Reading an antibody interface, one mutation at a time

The target is a DUF6957 domain-containing protein from Pseudomonas: MNLAGLVELLSGGERLPGCELAHSDAVALVGFYFPGRAYCLVADWTVVDIAVSPRQLKAVVRRGVTPTLVNALCVIHDSKGRFPRGHWVRTSLGVSFTHDCLFETKNTVYVLMGPGRRVRTDLDVAQSLY

The starting binder is an antibody Fv, made of heavy and light variable domains: VH: QVQLQESGPGLVKPSETLSLTCTVSGFSLTKYTLHWVRQAPGKGLEWLGVINNVGKTIYNTPFTSRLTISVDTSKNQFSLKLSSVTAADTAVYYCAREEKESLAHWGQGTLVTVSS VL: EIVLTQSPDFQSVTPKEKVTITCRASQSVGYSLHWYQQKPDQSPKLLIKHASESVSGIPSRFSGSGSGTDFTLTINSLEAEDAATYYCQQGKKLPFTFGQGTKLEIK

This is the structural model for those sequences.
């Protein structure tokens, strides 16, 4: 087991401020850039960059995504009611990450509210949490 | 191939309305967020405003009372109107297409001079 | 609004040398910081996106680093064609804002 990698994933990484807007303004922001899209405001989030081989990177890019996902401990508000308030979420792989807080996946735009973290980890370490 | 081209009058009289058009090709206006940026001679870049793919706009605060940005999808154009111009509005005006919060594609710019 | 302050305003540099240009944000922008090159009578050209990501068609001598409030554009071996004005831009919040620019000249 890669204990150092697991510790980094769970508690380490770079701290980021995320979205510092009030919730109503954050909804307006995501609505401006992603009109009509489902969105989910989350707190206590970690952006996880997964180290991949050049071959794996090409495969991910061909699918239109990046080797990045978000773990968030607290759903604040899901526009479609799919994720209950206060529950945790792990996203699918991201399509884009913009405005320091808008993490787009194919189905949902996650708005990363308040402080969070960004970590880089190996695929096996990321998978060890499932 | 993504292209943007600004057009409009090179000279506008003070107190009148500056009108510019950006004609686009190689992409659909309904899928992208589009910006206007200007640069006074010898000065830096000044962001004016943005229009999203459903026609909503956000303007830089000093321009909220004078600036209108609009889109005409049937002509592959979006436009800028700036009312009540003064000599301070003399600048090169650029249209640009946003890609993931950066401005990756720019028009070549058009100089507008405000003079009597 | 987020104010971006570049340093220096002007720099005269010798070819082949390493050049650094800094951009400081008045509040954290995370990685939402982009760099542009503008040559006389030309439109700006995107060099670096999201603090450090490369842009297709841009020479590898251009690199970016930093996050939060402090960012650096580096030209590792200056070429004569790199004489231009360089701007940083934050994309975290609207309105987008630009630094005041850094003009590079070749000695």
């Amino acid at each position: 087991m890669n204990l150092a990698g697991l510790v980094e994933l769970l508690s380490g990484g770079e701290r980021l401020p995320g979205c510092e807007l009030a919730h109503s303004d954050a909804v307006a922001l995501v609505g401006f850039y992603f009109p009509g899209r489902a969105y989910c405001l989350v707190a206590d989030w970690t952006v996880v960059d997964i180290a991949v081989s050049p071959r794996q990177l090409k495969a991910v890019v061909r699918r239109g995504v990046t080797p990045t996902l978000v773990n968030a401990l607290c759903v604040i508000h899901d526009s479609k009611g799919r994720f209950p308030r206060g529950h945790w979420v792990r996203t699918s792989l991201g399509v884009s990450f913009t405005h320091d807080c808008l993490f787009e996946t194919k189905n949902t735009v996650y708005v990363l509210m308040g402080p969070g973290r960004r970590v880089r980890t190996d695929l096996d370490v990321a998978q060890s949490l499932y | 191939q993504v292209q943007l081209q600004e057009s409009g009058p090179g000279l506008v009289k003070p107190s009148e309305t500056l009108s510019l058009t950006c004609t686009v090709s190689g992409f659909s206006l309904t899928k992208y967020t589009l910006h206007w940026v200007r640069q006074a001679p010898g000065k830096g870049l000044e962001w004016l405003g943005v229009i999203n793919n459903v026609g909503k706009t956000i303007y830089n605060t000093p321009f909220t009372s004078r600036l209108t940005i609009s889109v005409d999808t049937s002509k592959n154009q979006f436009s800028l109107k700036l009312s009540s111009v003064t000599a301070a509005d003399t600048a090169v005006y650029y249209c640009a297409r946003e890609e993931k919060e950066s401005l990756a594609h720019w028009g070549q710019g058009t100089l507008v001079t405000v003079s009597s | 609004e987020i104010v971006l302050t570049q340093s220096p305003d002007f720099q005269s540099v010798t070819p082949k040398e390493k050049v650094t240009i800094t951009c400081r944000a008045s509040q954290s922008v995370g990685y939402s910081l982009h760099w542009y090159q503008q040559k006389p009578d030309q439109s700006p050209k995107l060099l670096i996106k999201h603090a450090s990501e490369s842009v297709s068609g841009i020479p590898s001598r251009f690199s970016g680093s930093g996050s939060g409030t402090d960012f650096t554009l580096t030209i590792n071996s200056l070429e004569a064609e790199d004489a231009a004005t360089y701007y940083c831009q934050q994309g975290k919040k609207l309105p987008f804002t630009f630094g005041q620019g850094t003009k590079l000249e070749i000695k």

Binder residues carry the prefix H: for the heavy chain or L: for the light, target residues carry none, and numbering is sequential along each chain. All structures and binding effects here come from computation, not measurement.

On one side of the site, a target helix presents Phe32 to CDR-H2, and Tyr33 to CDR-H3 and CDR-L3. The stretch from Ser96 to Asp100, a strand running into a loop, meets CDR-H3 and the light chain. The light chain also reaches Glu14, Gly18 and Glu20. Each trial makes one mutation in the baseline, the best design so far, and is judged against it.

Trial 1. Does H:K56Q, in CDR-H2, favor binding or disfavor it?

Prediction: Neither, it seems. Lysine lies against Phe32, and glutamine does the same, although L:Leu94 loses touch with that ring. The position probably contributes the length of its side chain, with little need for a charge. The starting design remains the baseline.

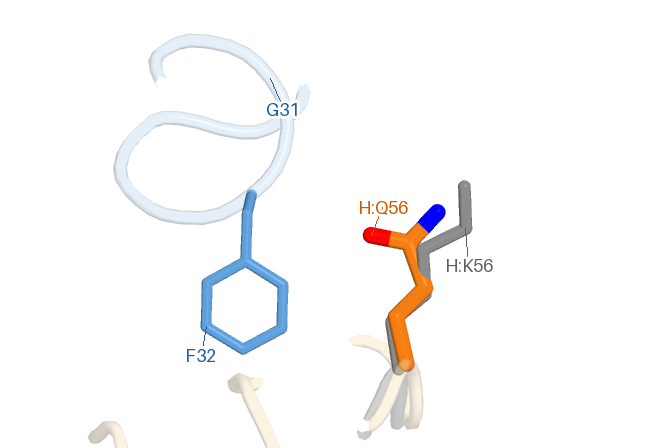
H:K56Q beside target Gly31 and Phe32, with the old side chain in gray, the new one in orange and target residues in blue. Each close-up shows one of several predicted models, with close polar atoms joined by dashes; a bond that most other predictions lack is treated as absent in the text.

Trial 2. At a best estimate, does L:F96T, in CDR-L3, strengthen, weaken or preserve binding?

Prediction: Weakens it, by this estimate. Phenylalanine only grazes Tyr33 and His99, but threonine makes no lasting contact, and L:Lys92 stops packing against Asp100. The large ring may support the shape of its loop, and it is retained.

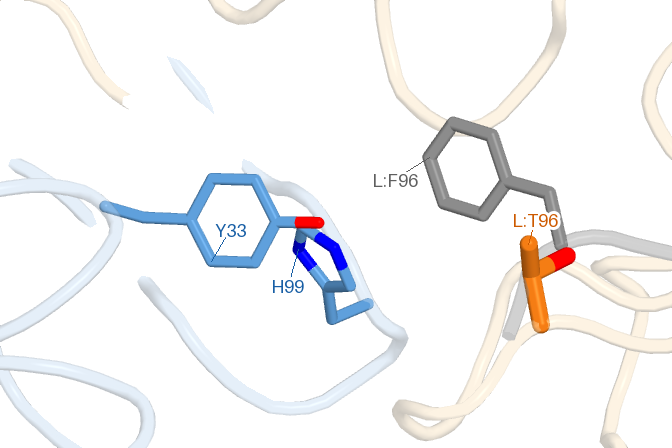
L:F96T with target Tyr33 and His99.

Trial 3. Is the antibody a worse binder than the baseline after H:E98A, in CDR-H3?

Prediction: No, it binds about the same. Glutamate rests against Tyr33 and hydrogen-bonds to it. Alanine gives up both contacts, while H:Lys100 gains one with Phe34. Either that compensates, or the hydrogen bond barely repays the cost of drawing a carboxylate out of water. The baseline is unchanged.

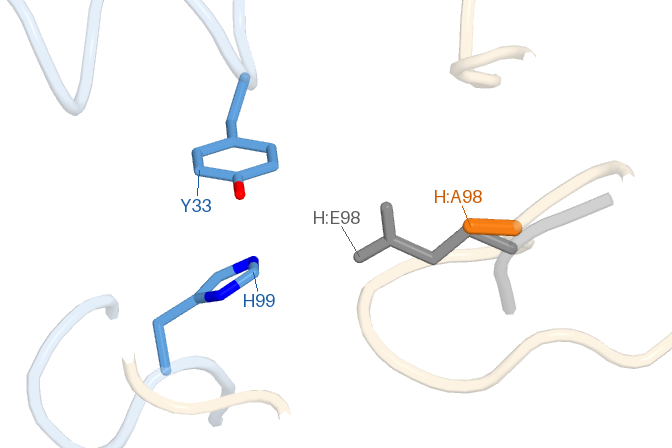
H:E98A with target Tyr33 and His99.

Trial 4. What's the binding verdict on L:K93A, in CDR-L3?

Prediction: Favorable, with stronger binding. Neither lysine nor alanine holds a steady contact with the target, so the contacts do not explain the gain. Removing a long, charged side chain might help the loop settle. L:K93A is carried forward into the baseline.

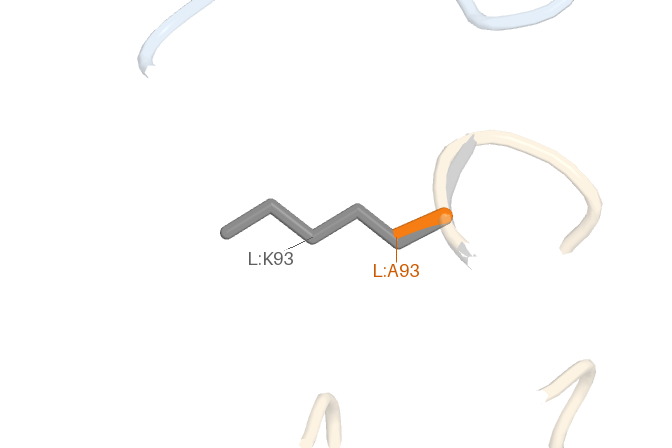
L:K93A, with no target residue near enough to be drawn.

Trial 5. Which direction does binding move with H:I58V, in CDR-H2?

Prediction: Downward. Valine, one carbon smaller than isoleucine, still touches Phe32. Elsewhere, H:Lys100 leaves Ser96, and the hydrogen bonds from L:Ser32 to the Asp100 backbone and from L:Ser67 to Glu14 disappear. A shorter support under Phe32 may let the whole binder shift. Isoleucine stays.

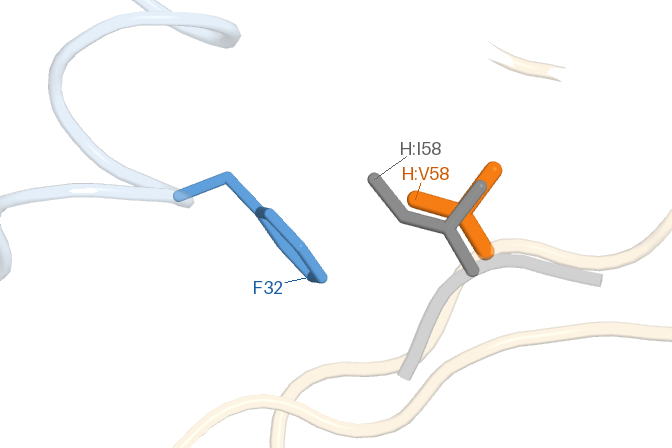
H:I58V beside target Phe32.

Trial 6. Does H:E99D, in CDR-H3, favor binding or disfavor it?

Prediction: Favors it. The mutation keeps the negative charge on a shorter side chain, and neither version steadily engages the target. However, H:Thr33 in CDR-H1 now meets target Tyr33, which suggests an indirect benefit through the way the heavy-chain loops sit together. H:E99D joins L:K93A in the baseline.

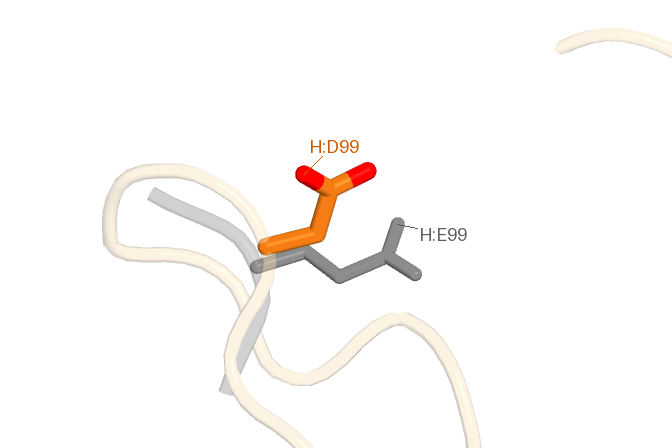
H:E99D, with no target residue close enough to appear.

Trial 7. On this updated baseline, would you estimate that H:I58V strengthens, weakens or preserves binding?

Prediction: Weakens it, by this estimate. Again the Phe32 contact survives and the losses fall elsewhere. H:Thr33 parts from Tyr33, H:Glu98 loses its hydrogen bond to that tyrosine, and L:Lys92 loses its bond to the Gly18 backbone. The same result in two backgrounds suggests that valine is too small here, and it is set aside.

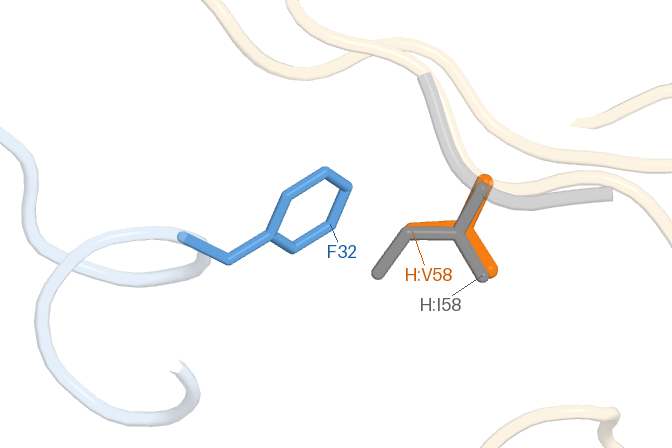
H:I58V and target Phe32 in trial 7.

Trial 8. Is the antibody a worse binder than the baseline after L:L94H, in CDR-L3?

Prediction: No, it binds better. Leucine simply leans on Tyr33, whereas histidine both packs against it and hydrogen-bonds to it. H:Glu98 lets go of Tyr33, and L:Tyr31 gains a contact with Arg118. A ring with polar nitrogens plausibly suits tyrosine, which has both an aromatic face and a hydroxyl to satisfy. L:L94H enters the baseline.

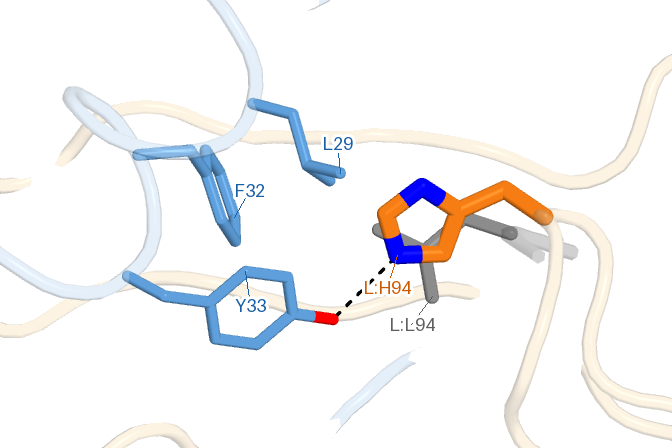
L:L94H with target Leu29, Phe32 and Tyr33.

Trial 9. What's the binding verdict on L:S28D, in CDR-L1?

Prediction: Unfavorable, with weaker binding. Aspartate keeps serine's contact with Pro17 but brings a negative charge close to Asp100, and L:Tyr31 comes away from Arg118. Repulsion between the two carboxylates is a likely cause. The baseline keeps its serine.

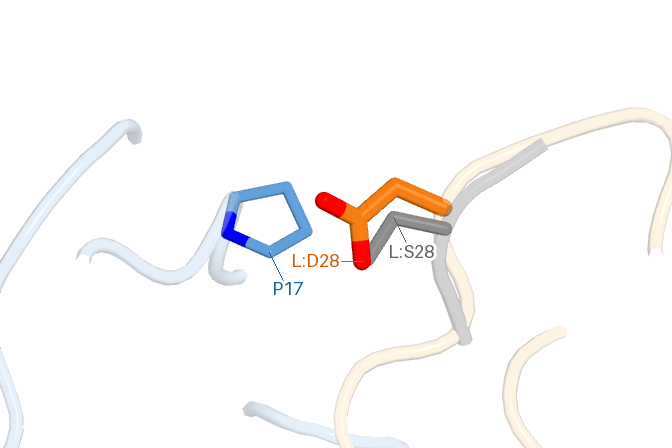
L:S28D beside target Pro17.

Trial 10. Which direction does binding move with L:S32Y, in CDR-L1?

Prediction: Steeply downward. Serine's small hydroxyl hydrogen-bonds to the backbone of Asp100. With tyrosine, the binder cannot be placed reliably on the target, so its new contacts are unknown. A position so near the target's main chain probably has no room for a ring, and the mutation is dropped.

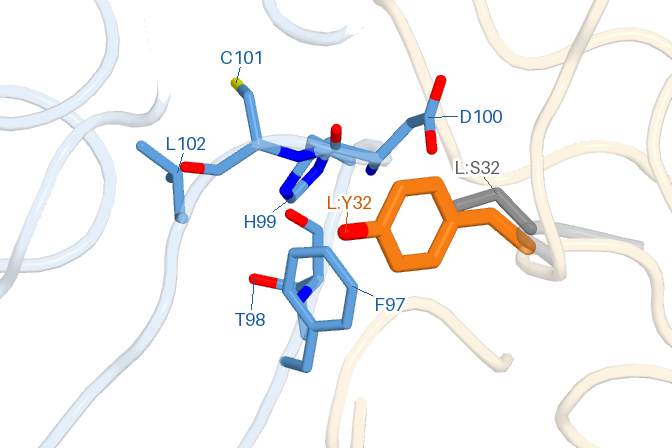
L:S32Y laid onto the earlier design's pose, with target residues Phe97 through Leu102.

Trial 11. Does H:N52I, in CDR-H2, favor binding or disfavor it?

Prediction: Strongly disfavors it. Asparagine both nestles against Phe32 and hydrogen-bonds to its backbone. The isoleucine variant gives no trustworthy bound arrangement to inspect, but its side chain cannot form that bond, and its branched shape may crowd the helix. Asparagine stays.

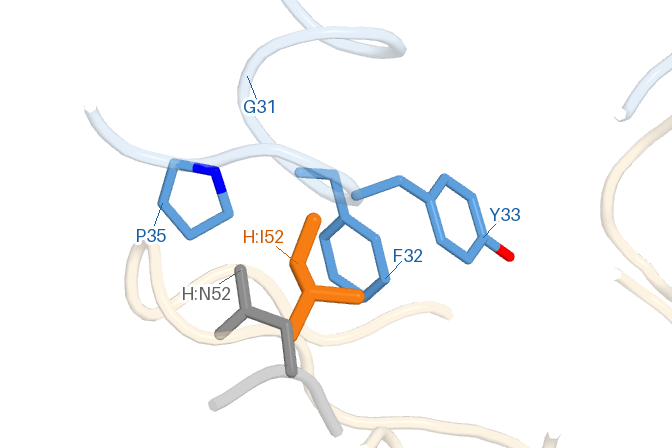
H:N52I superimposed on the earlier design's pose, with target Gly31, Phe32, Tyr33 and Pro35.

Trial 12. What is your best estimate: does H:I58W strengthen, weaken or preserve binding?

Prediction: Preserves it, by this estimate. Tryptophan meets Phe32 as isoleucine does. The L:Gly91 backbone gains a hydrogen bond to His99, while H:Thr33 loses contact with Tyr33. Together with the valine trials, this suggests that the position needs at least isoleucine's reach and gains nothing from more. The baseline stands.

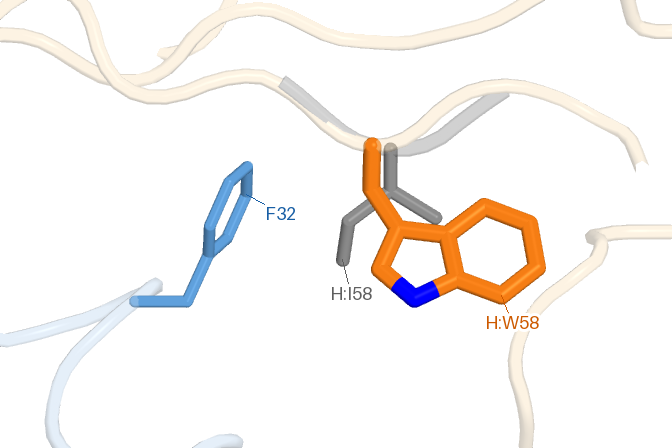
H:I58W beside target Phe32.

Trial 13. Is the antibody a worse binder than the baseline after L:S32V?

Prediction: Yes, it binds far worse. Valine touches Asp100 but lacks the hydroxyl that bonds to its backbone. H:Lys100 loses its Ser96 contact and a salt bridge with Glu104, and L:Ser28 leaves Pro17. In exchange, H:Thr33 meets Phe32 and H:Glu98 regains its hold on Tyr33. Given the tyrosine result too, the position seems to need a small side chain with a precisely placed hydroxyl. Serine is kept.

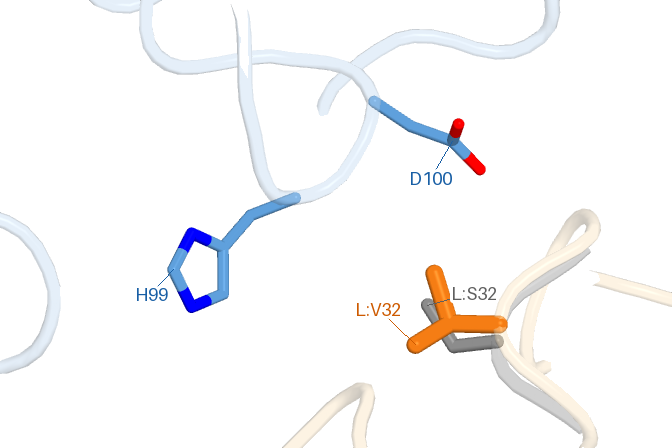
L:S32V with target His99 and Asp100, the old binder laid onto the new pose.

Trial 14. What's the binding verdict on H:E101Q, in CDR-H3?

Prediction: Unfavorable, with much weaker binding. Glutamate lies along Thr98 and His99 and hydrogen-bonds to the His99 backbone, whereas glutamine keeps only the His99 packing. The surrounding contacts shift as in trial 13, including the loss of the Glu104 salt bridge. The two side chains are almost the same size, so the carboxylate itself appears to matter. Glutamate remains.

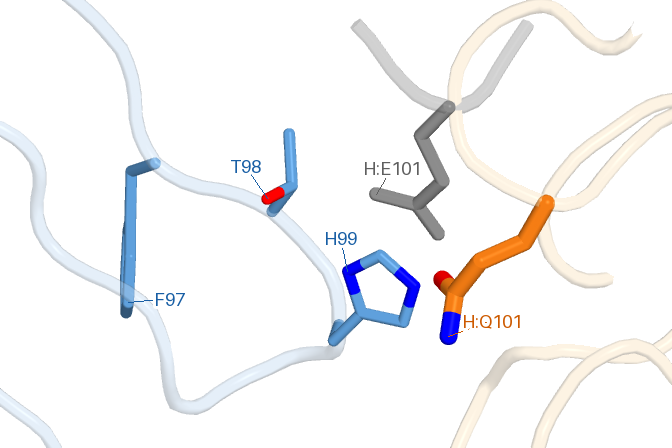
H:E101Q with target Phe97, Thr98 and His99.

Trial 15. Which direction does binding move with L:H94F, in CDR-L3?

Prediction: Sharply downward. Phenylalanine contacts both Phe32 and Tyr33 but cannot make histidine's hydrogen bond. H:Glu98 returns to Tyr33, H:Lys100 trades Ser96 and Glu104 for Thr98, and L:Ser28 loses Pro17. Since leucine and phenylalanine both fall short of histidine, its polar ring probably counts for more than hydrophobic surface. The baseline keeps histidine.

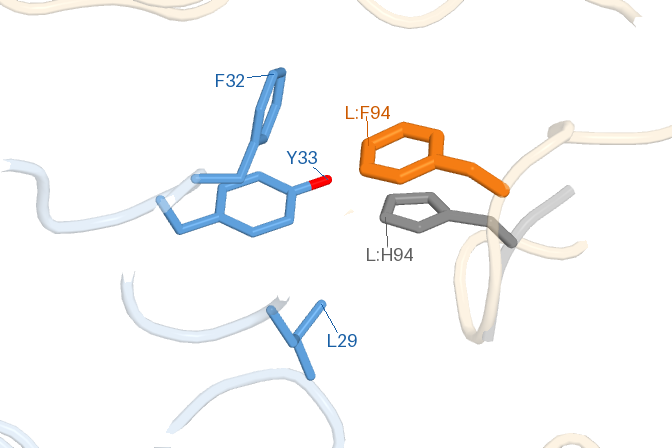
L:H94F with target Leu29, Phe32 and Tyr33.

The best design carries L:K93A, H:E99D and L:L94H. Its interface is modelled with confidence, and it is predicted to bind far better than the starting antibody.

Its sequence is: VH: QVQLQESGPGLVKPSETLSLTCTVSGFSLTKYTLHWVRQAPGKGLEWLGVINNVGKTIYNTPFTSRLTISVDTSKNQFSLKLSSVTAADTAVYYCAREDKESLAHWGQGTLVTVSS VL: EIVLTQSPDFQSVTPKEKVTITCRASQSVGYSLHWYQQKPDQSPKLLIKHASESVSGIPSRFSGSGSGTDFTLTINSLEAEDAATYYCQQGKAHPFTFGQGTKLEIK

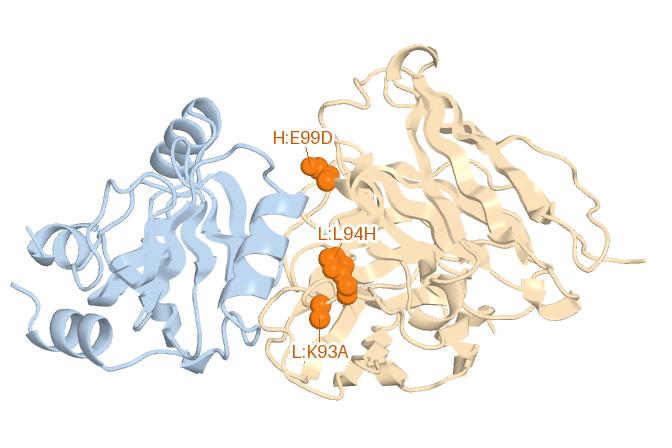
The whole final complex, with the target in pale blue, the binder in pale orange and the side chains that differ from the start as orange spheres.

What does this target want from a binder? The predictions favor closely fitted polar side chains that reach its backbone: asparagine at H:52 for Phe32, glutamate at H:101 for His99, and serine at L:32 for Asp100. At the helix, Phe32 is surrounded by H:Val50, H:Lys56 and H:Ile58, where H:56 also accepts glutamine and H:58 accepts tryptophan. Tyr33 is best served by histidine at L:94, which offers packing and a hydrogen bond together.

In the final model, the acidic residues of the site meet complementary partners. L:Lys92 pairs with Glu20 and Asp100, H:Lys100 pairs with Glu104, and L:Tyr31 and L:Ser67 hydrogen-bond to Glu14, though no trial tests those positions directly. Away from direct contact, the predictions favor the shorter alanine at L:93 and aspartate at H:99. They argue against adding a negative charge at L:28, shrinking H:Ile58 or L:Phe96, neutralizing H:Glu101, or trading the hydrogen bonds of H:Asn52, L:Ser32 and L:His94 for bulkier or more hydrophobic side chains.